Mutating a nanobody against a ribonuclease P protein

The target is the ribonuclease P protein component from Campylobacterota.

Target sequence: MSGIKGDQIDEVYRKGRKFRSPYFTLFYLPHREGLHVSPVVSKKIAKKAVVRNLIKRRLRHLGRLYFSDGKIVVVAKRDLSGVEFQKLEEEFKKIVTKID

Starting nanobody, numbered sequentially along the chain: QVQLQESGGGLVQAGGSLRLSCVASGRTSGLKVMVWFRQAPGKERKFVAAIFDGVTYYAESVKGRFTISRDNAKNTVHLQMNSLKPEDTAVYYCHSFDARVKKDYWGKGTQVTVSS

All structures and binding effects here are computed, not measured.

Is the binder mutation K32I a help, a hindrance or neither? A hindrance, the model predicts. Lys32 in CDR1 only grazes the target's Arg64, yet with isoleucine there the nanobody finds no reliable pose. So faint a contact doesn't explain the loss.

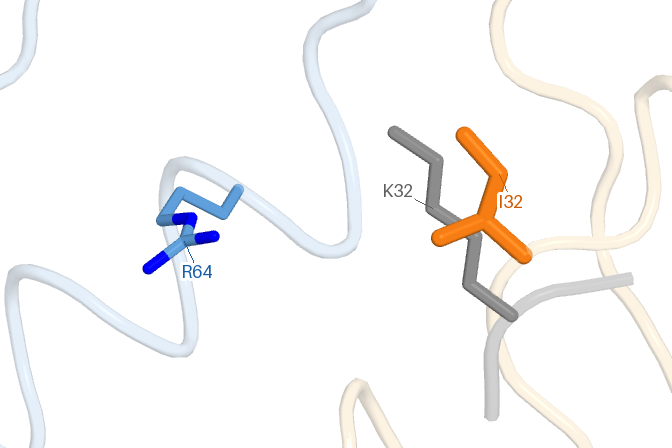
K32I near the target's Arg64, with the old side chain gray, the new one orange and target residues blue. Dashes in these pictures mark polar contacts in a single prediction; the text follows the consensus of the predictions, so the two can differ.

Are D53K and F97W together beneficial, detrimental or neutral? Neutral in the prediction, so the baseline stays. Lys53 gives up Asp53's salt bridge to the target's Arg64. Trp97, like Phe97, rests against the target's Tyr66, Lys93 and Val96, and it adds a hydrogen bond to Tyr66's backbone. A loss and a gain may be cancelling.

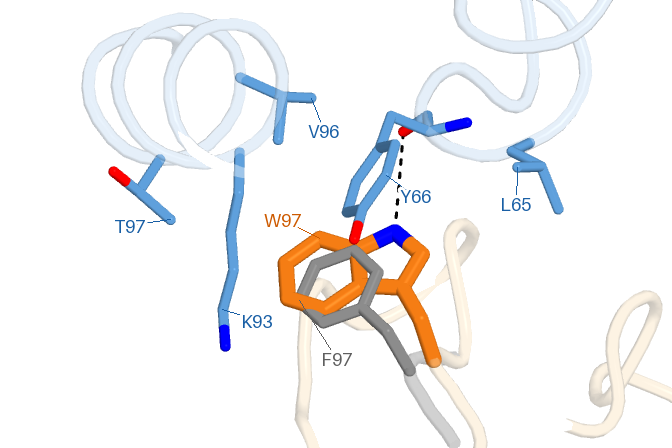
F97W beside the target's Tyr66, Lys93 and Val96.

Does pairing K32Q with K102Y improve binding? No, predicted binding is worse, with no dependable pose. Lys102 in CDR3 hydrogen-bonds to the backbone of the target's Val96 and Ile99, a reach that rigid tyrosine may not reproduce, though the mutations share the result.

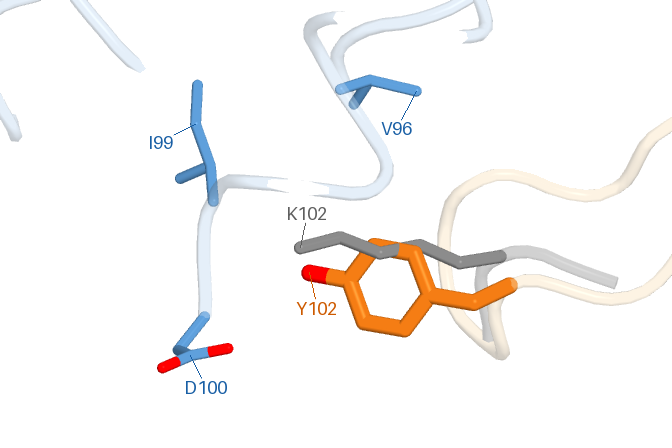
K102Y near the target's Val96, Ile99 and Asp100.

How does a variant with V55H and A99V compare with the baseline? Its predicted affinity is a close match, and it isn't kept. Position 55 still leans on the target's His61 and position 99 on its Tyr66, so both seem to tolerate some extra bulk. The binder's Asp53 loses its salt bridge to Arg64.

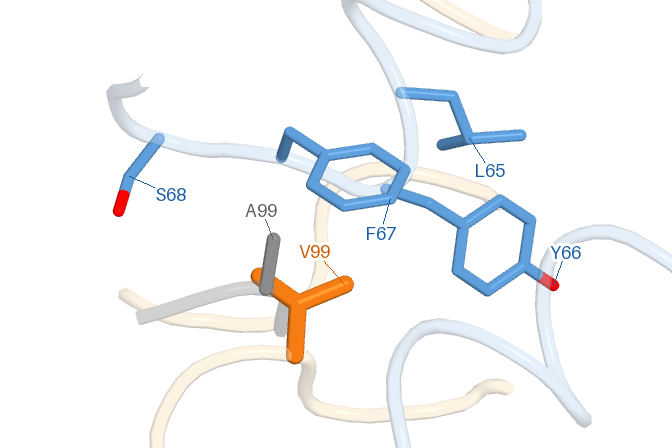
A99V beside the target's Leu65, Tyr66, Phe67 and Ser68.

Good or bad for binding: V55S? Bad, as modelled. Val55 in CDR2 lies against the target's His61, and with serine no convincing complex forms. Since histidine was tolerated, the trouble is probably serine's small size more than polarity alone.

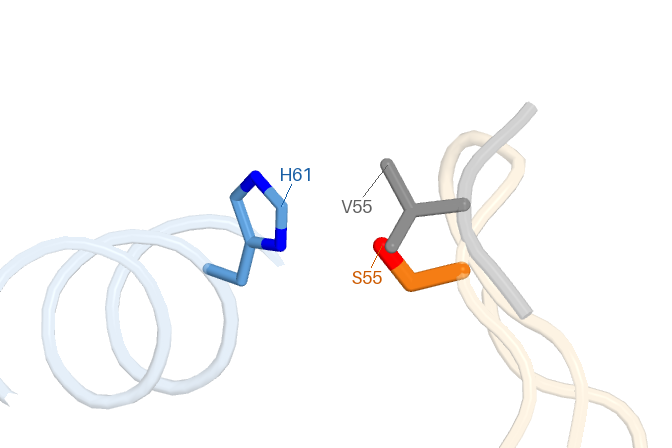
V55S next to the target's His61.

Does a variant carrying K32Q and D104Q outperform the baseline? No, they are predicted to perform alike, and the baseline stands. Neither glutamine keeps a steady contact, and the salt bridges from the binder's Asp104 and Asp53 to the target's Lys93 and Arg64 disappear. Those bridges look dispensable here. Tolerance of K32Q also points to K102Y as the likelier problem earlier.

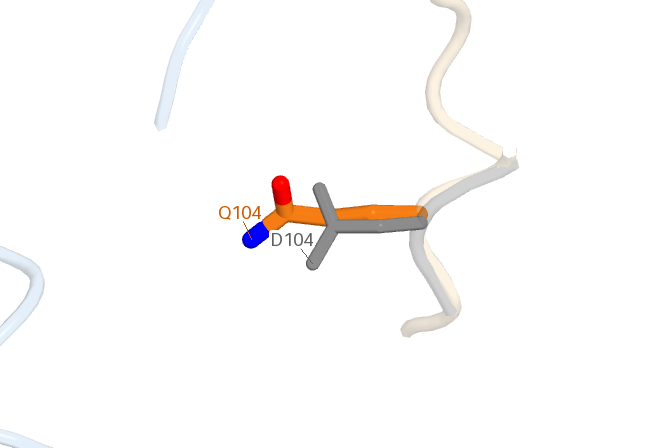
D104Q, with no target residue close enough to draw.

Do F52Y and K102W help or hinder? They hinder, by the model's estimate, leaving the placement uncertain. Phe52 had nestled against the target's His61 and Arg64, while Lys102 bonded to its backbone. An aromatic at 102 again accompanies a loss, but tyrosine's added hydroxyl could also be responsible.

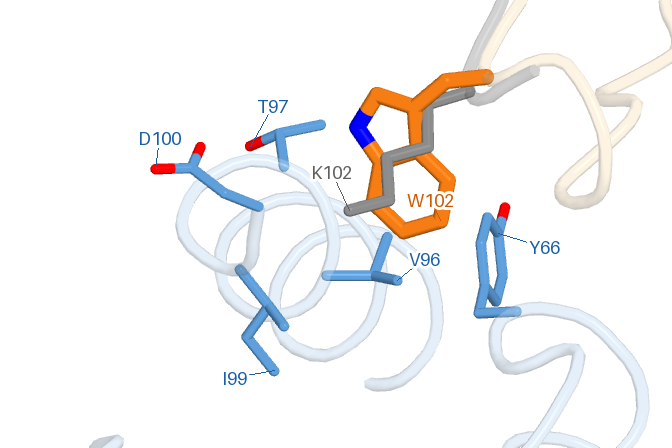
K102W near the target's Val96, Thr97 and Ile99.

Which label suits F97E: beneficial, detrimental or neutral? Detrimental, computationally, with no settled pose. Phe97 in CDR3 sits among the target's Tyr66, Lys93 and Val96. Glutamate might pair with the lysine, but it puts a charge on a largely greasy surface that probably prefers a ring.

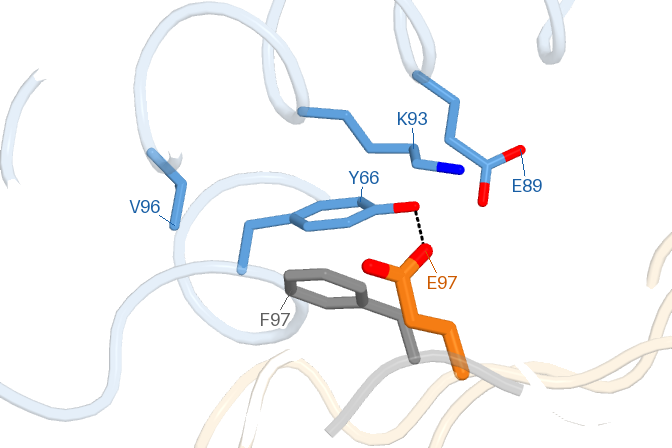
F97E among the target's Tyr66, Glu89, Lys93 and Val96.

Does the nanobody bind better with F52S and K102R? Yes, predicted binding goes up, and this becomes the baseline. Ser52 trades the ring's packing for a hydrogen bond to the target's Arg64. Arg102, still long and positive, preserves the backbone bonds to Val96 and Ile99.

Elsewhere, the binder's Arg45 gains a backbone hydrogen bond with the target's Gln86, His95 bonds to Glu89, and Phe97 reaches Leu65, while Phe47 stops resting on Gln86. Neither mutation can be credited alone.

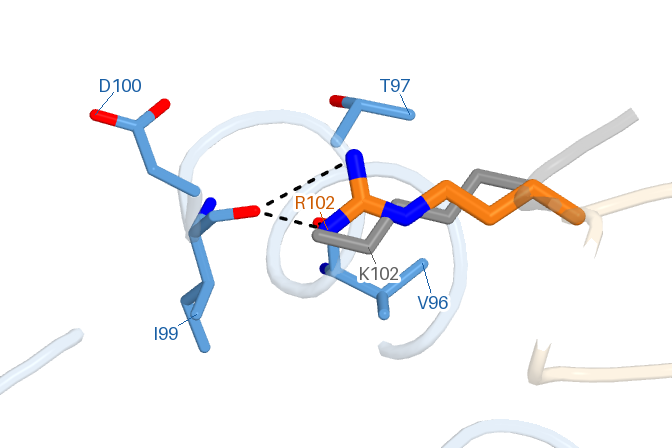
K102R beside the target's Val96, Thr97 and Ile99.

How does F97L measure up to the baseline? It falls far short in predicted affinity, and no reliable pose remains. Phe97 now touches the target's Leu65, Tyr66 and Lys93. Leucine is hydrophobic too, so with tryptophan tolerated and glutamate not, a broad aromatic face seems to be what matters.

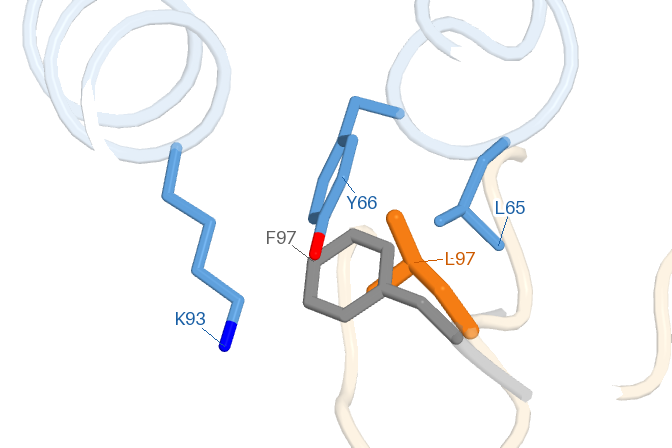
F97L among the target's Leu65, Tyr66 and Lys93.

Is A50N good or bad for binding? Very bad, the prediction says. Ala50 in CDR2 just brushes the target's His61, and with asparagine the model cannot place the binder confidently. There may be little room for a larger, polar group.

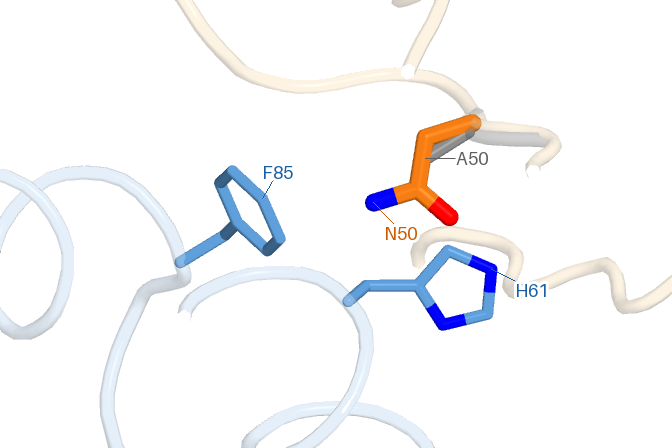
A50N near the target's His61 and Phe85.

Do T56W and A99S beat the baseline? No, they are predicted to underperform badly, without a trustworthy pose. Thr56 only skims the target's Arg57 and His61, while Ala99 tucks against Tyr66, Phe67 and Ser68. Tryptophan's bulk, serine's polarity or both could be at fault.

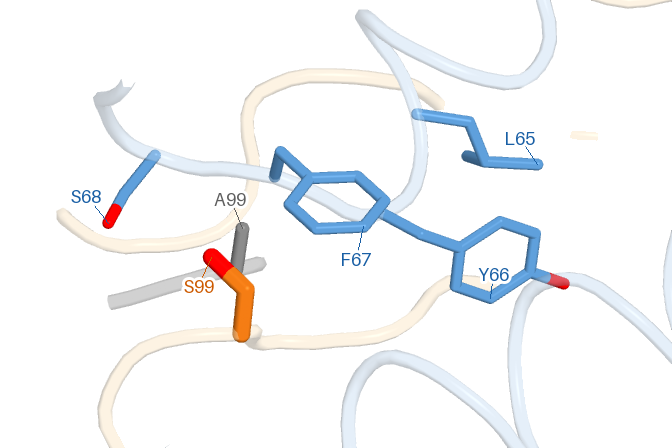
A99S beside the target's Tyr66, Phe67 and Ser68.

What is the verdict on V33W with A99Q? A predicted hindrance, with the docking left unresolved. Val33 fits against the target's Arg64 and Leu65, where tryptophan may be too big. Glutamine also brings a longer, polar group to Ala99's spot by Tyr66, and this step can't separate the effects.

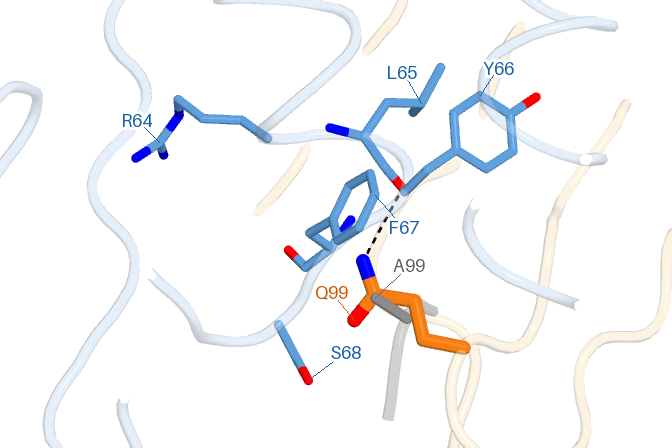
A99Q near the target's Leu65, Tyr66 and Phe67.

Is V55I beneficial, detrimental or neutral? Neutral, as computed, so it isn't adopted. Ile55 keeps valine's packing and backbone hydrogen bond with the target's His61, though not its contact with Arg57. The extra carbon apparently adds little.

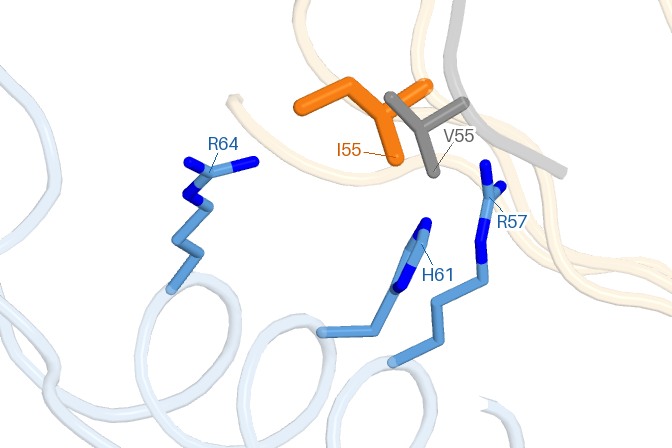
V55I beside the target's Arg57, His61 and Arg64.

Does K32Y strengthen binding? No, predicted binding stays about the same, and so does the baseline. Lys32's hydrogen bond to the backbone of the target's Ser68 gives way to glancing contacts with Leu65, Phe67 and Ser68.

The pose shifts, bringing the binder's Val33 against Tyr66, and Ala50 and Ser52 against Leu65. That may offset the links lost from its Asp53, Val55 and His95 to the target's Arg64, His61 and Glu89.

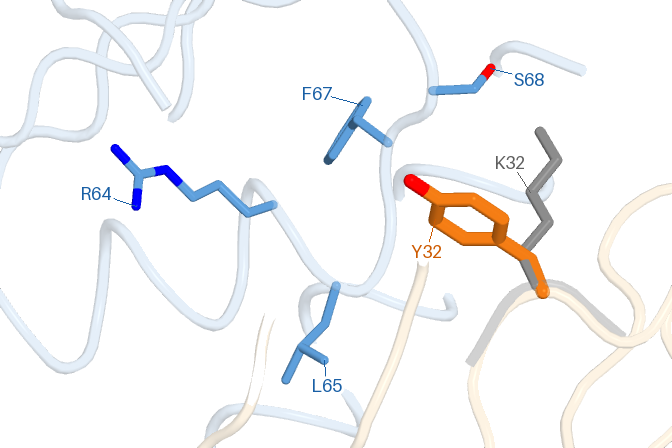
K32Y near the target's Leu65, Phe67 and Ser68.

Where does S52N stand against the baseline? It comes out ahead in predicted affinity and is carried forward. Serine bonded to the target's Arg64, whereas the longer asparagine both lies against Leu65 and hydrogen-bonds to its backbone.

The pose shifts much as with K32Y, shedding the same links. The binder's Val33 meets the target's Tyr66, Ala50 meets Leu65, and Val55 moves onto Arg64. Since a similar shift brought no gain before, asparagine's backbone bond plausibly makes the difference.

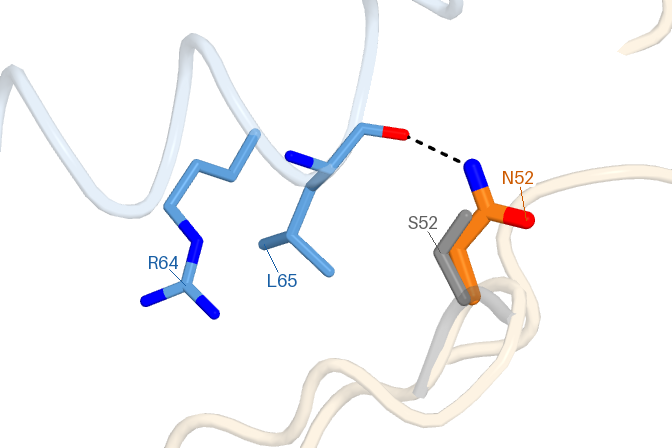
S52N beside the target's Arg64 and Leu65.

Good or bad: V55I together with H95N? Very bad in the model, which finds no credible pose. Val55 had been resting on the target's Arg64, and His95 in CDR3 hydrogen-bonding to its Lys93. Isoleucine was harmless before the pose shifted, but it may fit differently now, so either mutation could matter.

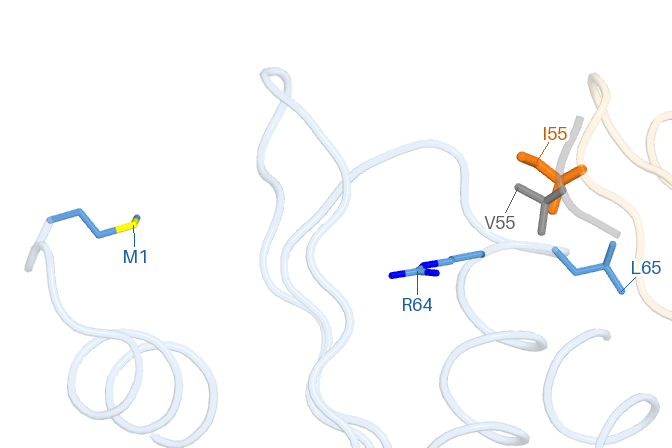
V55I near the target's Arg64 and Leu65.

Does G54R with H95N outperform the baseline? Yes, by a wide predicted margin, and both are kept. Gly54 had no steady contact, but Arg54 hydrogen-bonds to the backbone of the target's Arg64 and Phe67, and the binder's Asn52 gains a bond to Arg64's backbone too. Asn95 loses histidine's bond and only grazes the target's Glu89 and Lys93.

Arginine suits the carbonyls typically exposed where a helix ends, making it the likelier contributor, though it isn't tested alone. H95N is evidently tolerable in this company.

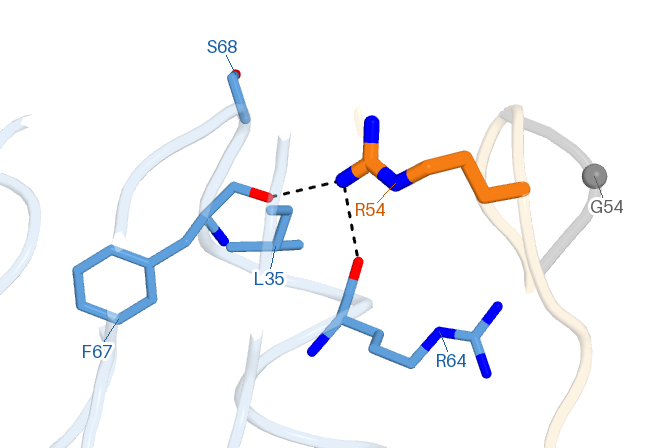
G54R beside the target's Arg64, Phe67 and Ser68.

This is the best design overall. It carries F52N, G54R, H95N and K102R, has a confidently modelled interface, and is predicted to bind far better than the starting nanobody.

Its sequence: QVQLQESGGGLVQAGGSLRLSCVASGRTSGLKVMVWFRQAPGKERKFVAAINDRVTYYAESVKGRFTISRDNAKNTVHLQMNSLKPEDTAVYYCNSFDARVRKDYWGKGTQVTVSS

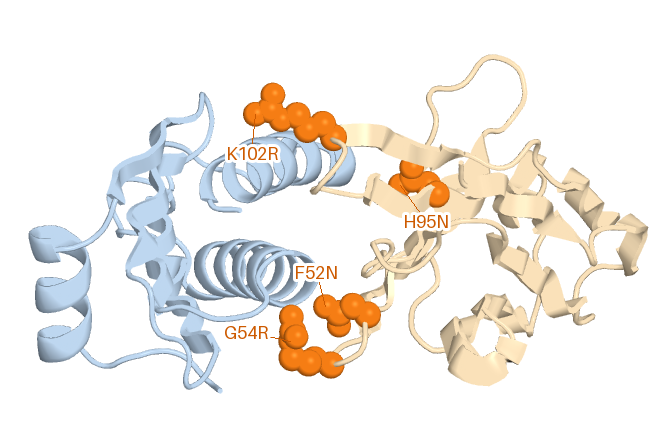
The final complex, with the target pale blue, the binder pale orange and side chains that differ from the start as orange spheres.

The predictions favor a binder that grips the target's stretch from Arg64 to Phe67 with backbone hydrogen bonds, here from Asn52 and Arg54. Around these, the binder's compact, nonpolar Val33, Ala50 and Val55 cover Leu65 and its neighbours. The binder's Tyr57 and Phe47 put rings against the target's Phe85, and Phe37 meets Gln86.

Along the target's helix bearing Lys93 and Thr97, the predictions favor an aromatic at binder position 97 and a long, positive side chain at 102. The binder's Lys46 and Asp104 form salt bridges with the target's Glu84 and Lys93, although Asp104 also sits near the like-charged Glu90 and seemed dispensable earlier.

The mutations to avoid are leucine or glutamate at binder position 97, asparagine at 50, serine at 55 and isoleucine at 32. Aromatics at 102, tryptophan at 33 or 56, and polar residues at 99 also look unpromising, but were only tried alongside other changes.